Substitutions in a nanobody designed against the competence protein TfoX

The target was the bacterial competence protein TfoX.

Target sequence: MKNLGPKSREWLASVGVHSWDDVARLGVVETYKMVKEAYPEKVTLNMLYGLQAGLLEIPWNELPQDIKDELKRQVEEM

Starting nanobody, numbered sequentially along the chain: QVKLQESGGGLVQPGGSLRLSCASSVPLARLISEGWYRQAPGKQRELVAGILLGVTLTYADSVKGRFTISRDDAKNTVFLQMNSLTTEDTAVYYCNATRVGRSKEYDYWGQGTQVTVSS

This is the structural model for those sequences.
Amino acid sequence: MKNLGPKSREWLASVGVHSWDDVARLGVVETYKMVKEAYPEKVTLNMLYGLQAGLLEIPWNELPQDIKDELKRQVEEM
Amino acid sequence: QVKLQESGGGLVQPGGSLRLSCASSVPLARLISEGWYRQAPGKQRELVAGILLGVTLTYADSVKGRFTISRDDAKNTVFLQMNSLTTEDTAVYYCNATRVGRSKEYDYWGQGTQVTVSS
């Protein structure tokens, strides 16, 4: 999974997420919640933003703030 | 580049139903938003329904309760189910998608599909 660090890939693999196709199928917010539940003290909002940036095929630091704000809203409502 | 291709338009009687499809050349997960706009003769193009980041749905007030937007990620396709159609729904319907890249948003449009509601 391009654009993710080795720890993030390890945590995602532990919950059955091995590819960007898996993330697309589950959805970014659902994937984040799965890995956050498994690793609550390790997983931060940076994982949420990294998953979305990876699907959009942009660098992590280029994810627009309004997209970050919408992702946080979706996490709270789901 | 994202290519969008609409289908499912046509002639239908008032009270009838149609389902529009929009096939995307890229996975829908690579899009910020996708949705449907329409333009009736002599009117400006207006938003009908949209999906933001795969979750948040928006509908024009005039179609709430009658139209449903959805998507099938496996088929890279966005749908618009249109029920209880009236003559006021007659328009060309356009599929739209938005993508972001390098601090810039890019809009993509399909060619449009005609929906005509007439007795």

All structures and outcomes described here were computed, so they represent predictions of binding and not measurements.

The mutant p.Leu52Val was predicted to be neutral. In CDR2, the binder's Leu52 lay against target Glu70 and hydrogen-bonded through its backbone to target Gln74. Valine kept both interactions, suggesting that a shorter aliphatic side chain was sufficient. The starting sequence remained the working design.

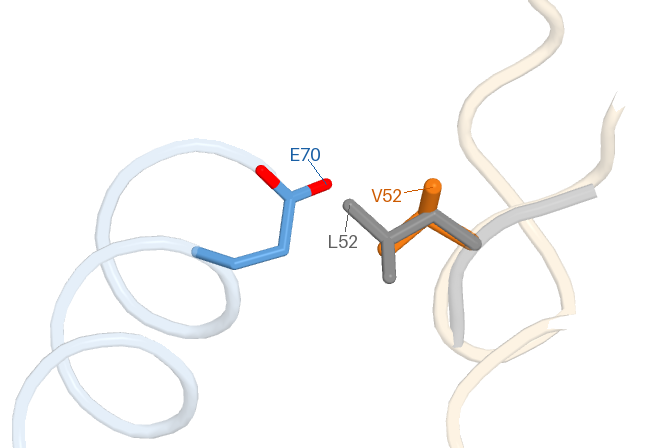
The p.Leu52Val substitution beside target Glu70, with the old side chain in gray, the new one in orange and target residues in blue. Each close-up shows one of several predicted models, with close polar atoms joined by dashes; the text goes by what most predictions agree on, which may be fewer bonds.

The CDR1 substitution p.Ile32Trp ranked far worse and was discarded. The binder's Ile32 had rested on a hydrophobic patch formed by target Leu56 and Ile67. With tryptophan, the complex could not be modelled reliably. The indole ring was probably too bulky for the space, although there were no dependable new contacts to confirm this.

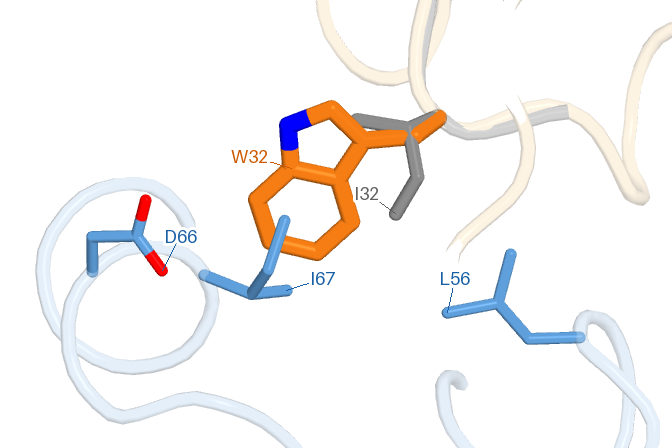
The p.Ile32Trp mutant laid onto the earlier design's pose, with target Leu56, Asp66 and Ile67.

The pair p.Ile32Val + p.Val100Leu was predicted to boost binding and became the working design. The binder's shorter Val32 kept target Leu56 but gave up Ile67. In CDR3, Val100 had contacted target Leu56 and Pro64, whereas Leu100 met Ile58 and Pro64. Leucine's longer reach may have suited these nonpolar loop residues, but this mutant alone could not separate the two contributions.

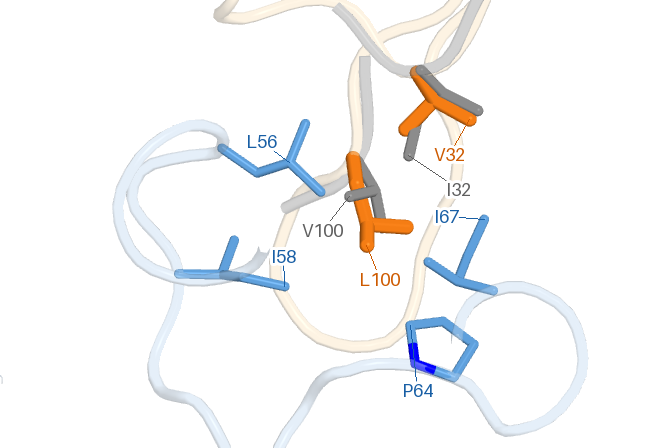
The substitutions p.Ile32Val + p.Val100Leu among target Leu56, Ile58, Pro64 and Ile67.

The calculation strongly disfavored p.Thr56Asn, which was not retained. The binder's Thr56, in CDR2, had hydrogen-bonded to Glu70, Arg73 and Gln74 along a target helix, and asparagine held on to Glu70 only. The binder also lost the backbone bond from Leu52 to target Gln74 and the nonpolar contact of Arg30 with target Glu57, while its Val32 shifted from target Leu56 to Ile67. The longer amide apparently could not stand in for the compact hydroxyl, and seemed to unsettle the wider interface.

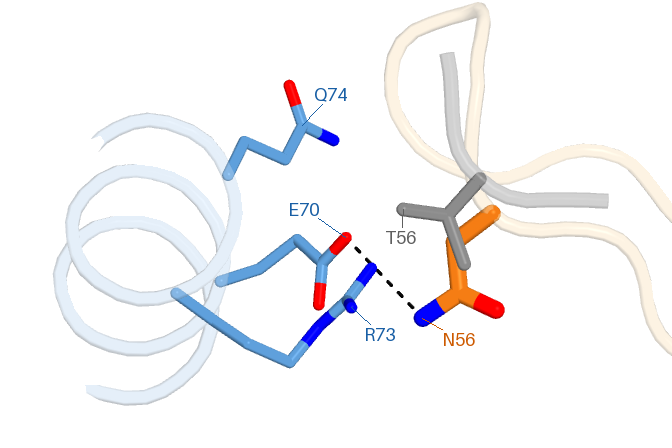
The p.Thr56Asn substitution facing target Glu70, Arg73 and Gln74.

With p.Leu100Tyr, predicted binding was essentially unchanged. The binder's tyrosine preserved the contacts of leucine with target Ile58 and Pro64 and extended to Leu56 and Ile67. The site evidently had room for a ring, but covering more of the hydrophobic surface brought no computed advantage, and Leu100 stayed.

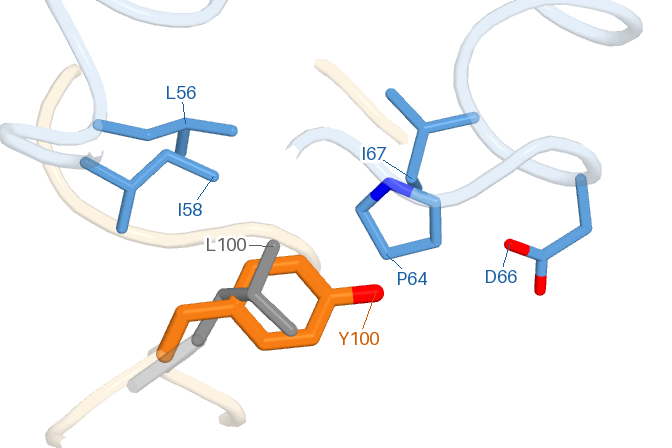
The p.Leu100Tyr substitution with target Leu56, Ile58, Pro64, Asp66 and Ile67.

The mutant p.Ala29Val + p.Gly101Arg ranked better, and both substitutions were carried forward. In CDR1, the binder's Val29 met target Ala24 just as alanine had. In CDR3, Gly101 had grazed target Ile58, and Arg101 came only marginally into contact with Leu56 and Glu57. Valine may have filled its site more fully, or arginine may have complemented the acidic surroundings, but the contacts did not explain the gain.

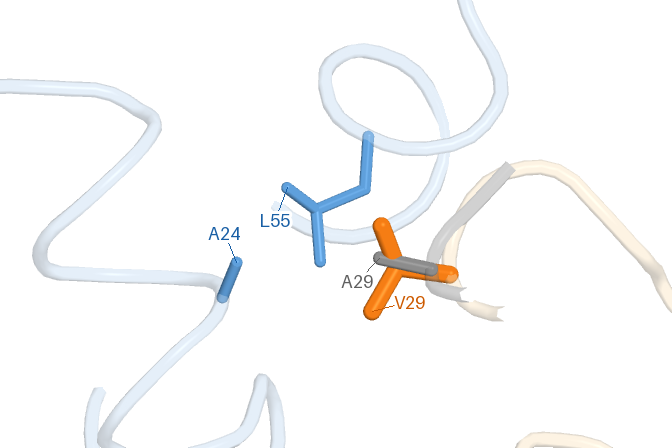
The p.Ala29Val substitution near target Ala24 and Leu55.

Binding was predicted to diminish with p.Leu53Val + p.Thr56Gly, and the pair was dropped. The binder's Leu53 had spanned target Gln52, Ile67, Glu70 and Leu71, of which valine reached only Gln52 and Ile67. Glycine removed the hydrogen bonds of Thr56, and the binder's Leu52 lost its backbone bond to target Gln74. New contacts with target Leu55 and Ile67 did not compensate. Either truncation could have been responsible, since both loosened the hold of CDR2 on the helix.

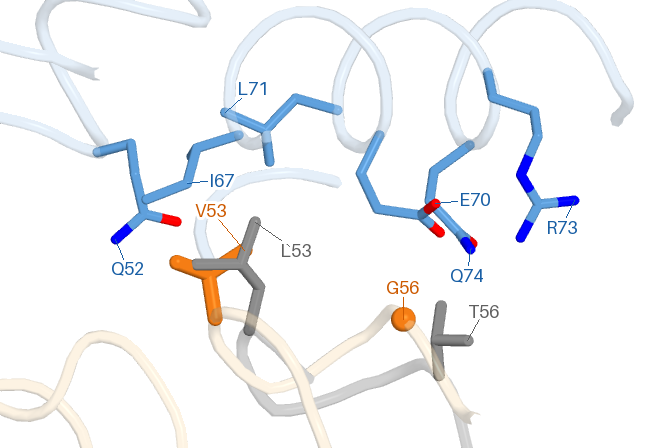
The substitutions p.Leu53Val + p.Thr56Gly with target Gln52, Ile67, Glu70, Leu71, Arg73 and Gln74.

The CDR3 pair p.Leu100Asn + p.Arg101Tyr was predicted to be deleterious and was set aside. Where the binder's Leu100 had sat against target Ile58 and Pro64, asparagine merely brushed these residues and Ile67. Tyr101 made no persistent contact, although the arginine it replaced had itself been peripheral. A polar amide on a hydrophobic surface was a plausible cause, but the loss of the positive charge could also have mattered.

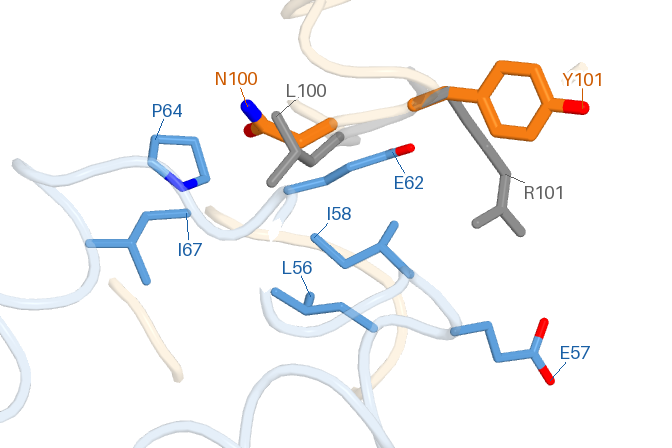
The substitutions p.Leu100Asn + p.Arg101Tyr with target Leu56, Glu57, Ile58, Glu62, Pro64 and Ile67.

The mutant p.Arg30Lys ranked level with the working design. The binder's Arg30, in CDR1, lay alongside target Glu57 and formed a salt bridge with it, and lysine reproduced both features. A long, positively charged side chain seemed to matter more than the guanidinium group itself. Arginine was kept.

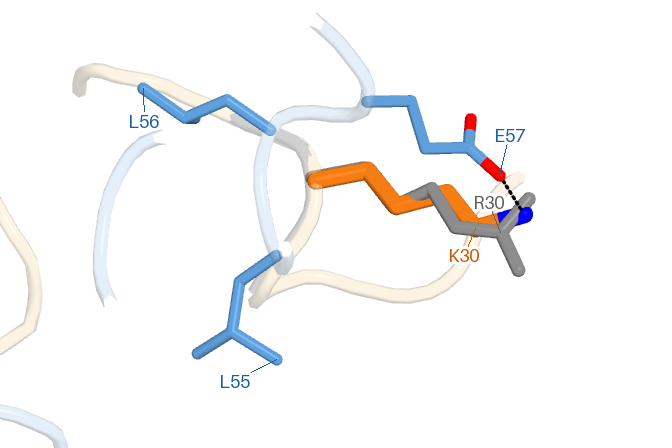
The p.Arg30Lys substitution beside target Leu55, Leu56 and Glu57.

The mutant p.Leu52Phe was predicted to bind worse and was not adopted. The binder's phenylalanine still met target Glu70, but the backbone hydrogen bond to target Gln74 disappeared, and an added contact between binder Val32 and target Ile67 did not offset this. Because leucine and valine had both supported that bond, the larger ring may have displaced the CDR2 backbone.

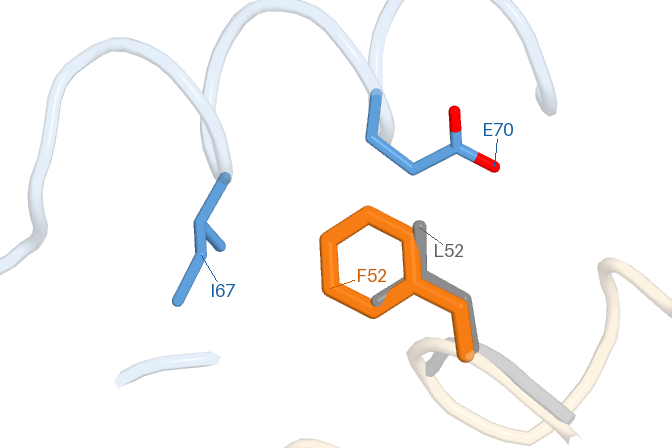
The p.Leu52Phe substitution near target Ile67 and Glu70.

The combination p.Arg30Tyr + p.Arg102Gly ranked far below the working design and was rejected. The binder's Tyr30 stayed against target Glu57, but offered a hydrogen bond in place of the salt bridge. In CDR3, Arg102 had begun in a salt bridge with target Glu62 but by this stage only skirted it, and glycine made similarly faint contact with Ile58 and Glu62. Binder Ser103 gained a hydrogen bond to the backbone of target Glu62. Removing two positive charges opposite an acidic loop probably outweighed the new bonds.

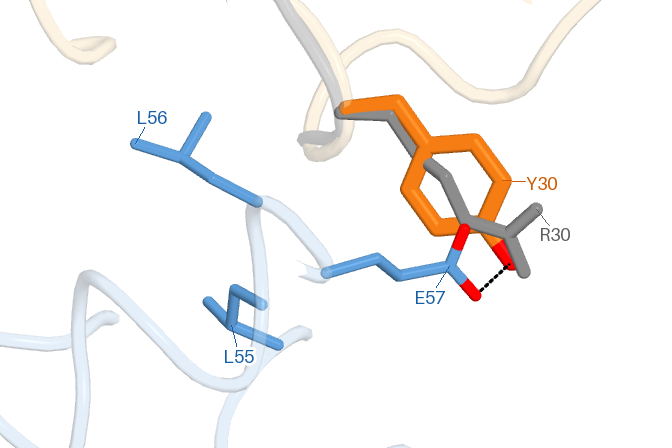
The p.Arg30Tyr substitution with target Leu55, Leu56 and Glu57.

The pair p.Val32Gly + p.Arg102Gln was predicted to be strongly deleterious and was also discarded. The binder's Val32 had rested on target Leu56, with Arg102 at the fringe of target Glu62, but the mutant yielded no trustworthy arrangement of the two proteins. Glycine would have removed a hydrophobic contact and made CDR1 more flexible, while glutamine removed a charge. Their separate effects could not be resolved.

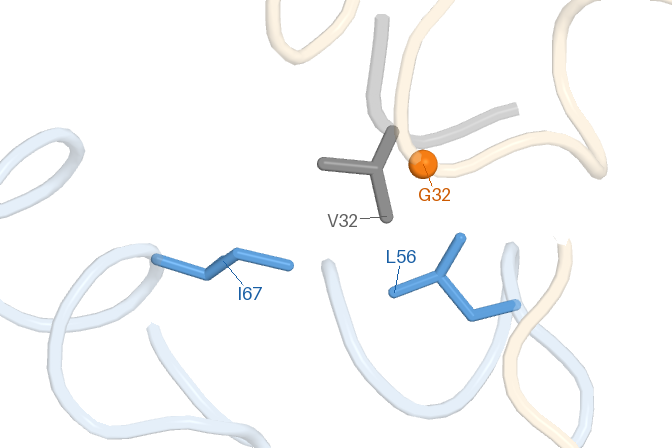
The p.Val32Gly substitution beside target Leu56 and Ile67.

For p.Arg30Tyr + p.Arg102His, predicted binding fell sharply, and the working design stood. The binder's Tyr30 lost the salt bridge and this time only grazed target Leu55, Leu56 and Glu57. His102, like arginine, had little contact with target Glu62. The broken salt bridge was the clearest change shared by both Tyr30 mutants, but each also lacked Arg102, so the penalty could not be assigned to position 30 alone.

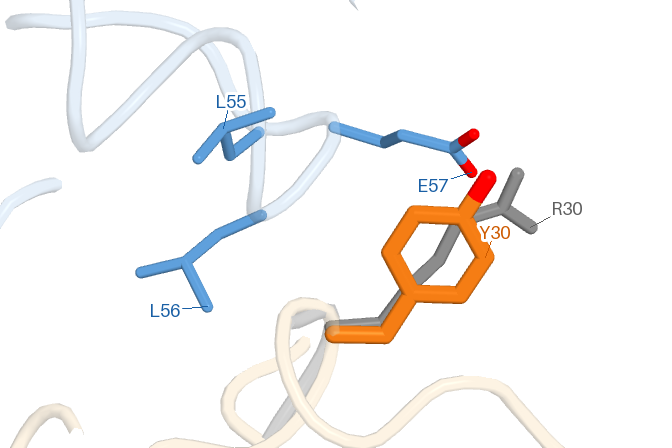
The p.Arg30Tyr substitution, as modelled in this mutant, with target Leu55, Leu56 and Glu57.

The CDR2 pair p.Val55Arg + p.Thr56Asp was heavily disfavored by the calculation and was not kept. The binder's Arg55 maintained the contacts of valine with target Gln74 and Met78. Asp56 formed a salt bridge with target Arg73, but gave up the hydrogen bonds of threonine and placed a negative charge next to target Glu70. Repulsion and the lost bonds offered a likely explanation, though a cost from Arg55 was not excluded.

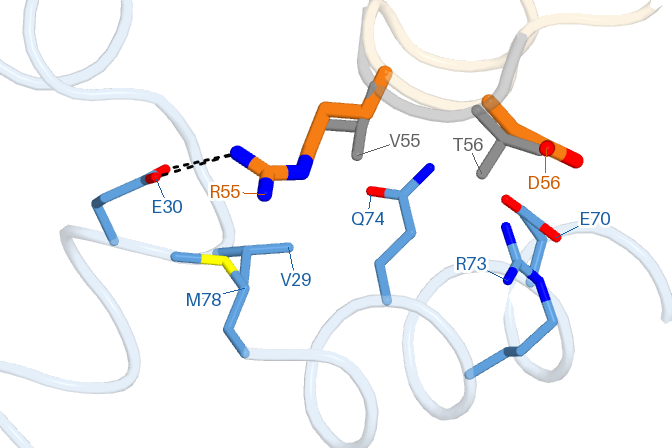
The substitutions p.Val55Arg + p.Thr56Asp with target Val29, Glu30, Glu70, Arg73, Gln74 and Met78.

The CDR3 substitution p.Glu105Tyr was predicted to be beneficial and entered the working design. The binder's Glu105 had sat close to target Asp66, bringing like charges together. Tyrosine instead hydrogen-bonded to Asp66 and lay against target Ile67, while binder Val29 gained contact with target Leu55. The improvement probably combined relief of repulsion with a side chain suited to both an acidic and a hydrophobic neighbor.

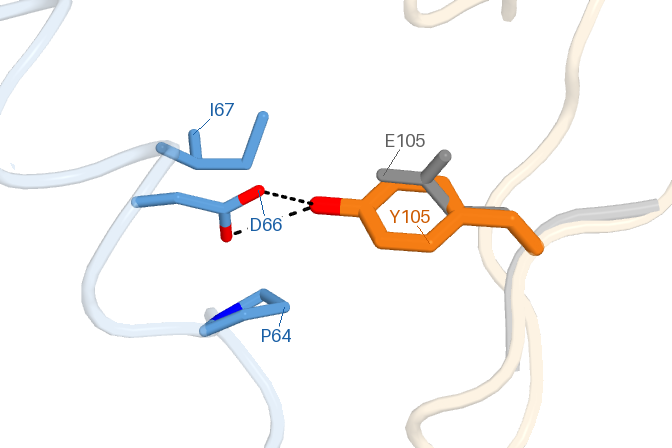
The p.Glu105Tyr substitution with target Pro64, Asp66 and Ile67.

Repeated in the Tyr105 background, p.Val55Arg + p.Thr56Asp ranked worse, though by less than before, and was again left out. The binder's Arg55 now reached the target's Val29 and formed a salt bridge with the target's Glu30, besides meeting Gln74 and Met78. Asp56 still paired with target Arg73 and still lay near Glu70. The extra salt bridge may have softened the penalty, but did not make up for what the pair had cost.

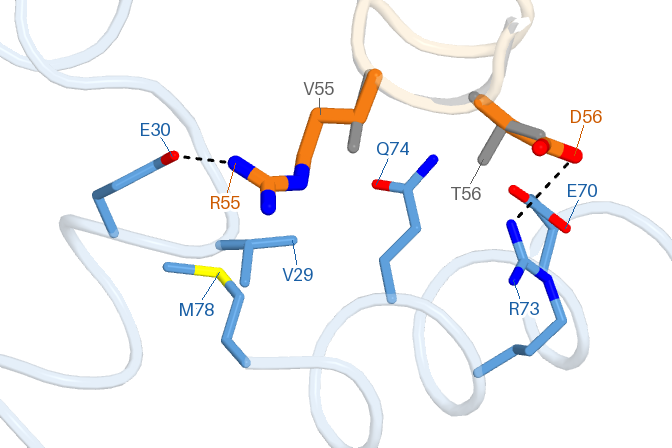
The substitutions p.Val55Arg + p.Thr56Asp in the Tyr105 background, with target Val29, Glu30, Glu70, Arg73, Gln74 and Met78.

The reversion p.Val32Ile made no appreciable difference to predicted binding, so valine remained. The binder's isoleucine kept target Leu56 and recovered the contact with Ile67. This equivalence suggested that the earlier gain from p.Ile32Val + p.Val100Leu had come mainly from Leu100, although the background had changed in between.

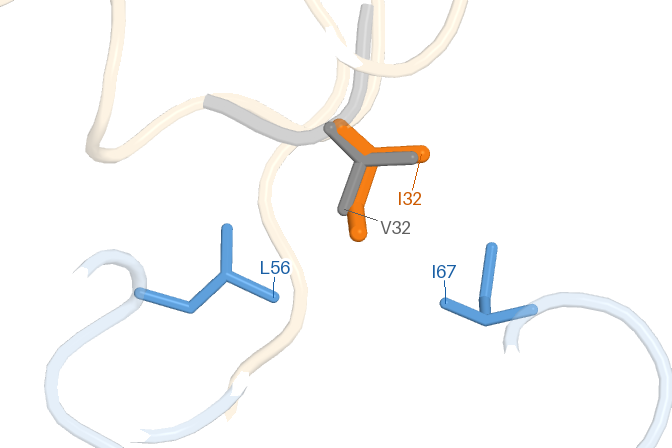
The p.Val32Ile substitution beside target Leu56 and Ile67.

The best design overall therefore carried p.Ala29Val + p.Ile32Val + p.Val100Leu + p.Gly101Arg + p.Glu105Tyr. It ranked far better than the starting nanobody, and its interface was predicted with confidence.

Final sequence: QVKLQESGGGLVQPGGSLRLSCASSVPLVRLVSEGWYRQAPGKQRELVAGILLGVTLTYADSVKGRFTISRDDAKNTVFLQMNSLTTEDTAVYYCNATRLRRSKYYDYWGQGTQVTVSS

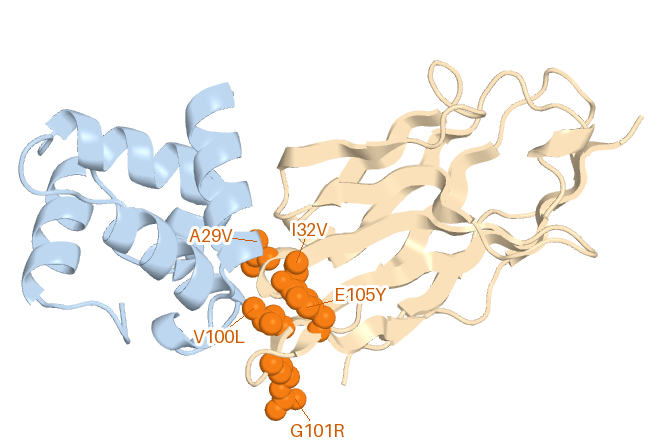
The whole final complex, with the target in pale blue, the binder in pale orange and the side chains that differ from the start as orange spheres.

Taken together, the predictions favored a binder that covered the hydrophobic surface of TfoX and complemented the acidic residues around it. In CDR1, this meant valine or isoleucine at position 32 against target Leu56, and arginine or lysine at 30 for target Glu57, with Val29 accommodated beside target Ala24 and Leu55. In CDR2, they favored leucine or valine at 52, preserving the backbone bond to target Gln74, and threonine at 56 for target Glu70, Arg73 and Gln74. Binder Leu53, against target Ile67 and Leu71, and Val55, against target Met78, completed that loop's hold, though neither was varied alone. In CDR3, the calculation favored leucine or tyrosine at 100 over target Ile58 and Pro64, and tyrosine at 105 for target Asp66 and Ile67. Arginines at 101 and 102 were retained, the latter ending with a backbone hydrogen bond to target Glu62, but their individual value remained uncertain.

The predictions argued against tryptophan at binder position 32, phenylalanine at 52, asparagine at 56 and glutamate at 105. On the weaker evidence of paired substitutions, they also disfavored glycine at 32 or 56, shortening Leu53, a small polar residue at 100, an acid facing target Glu70, and stripping positive charge from the side of the binder that faced target Glu57 and Glu62.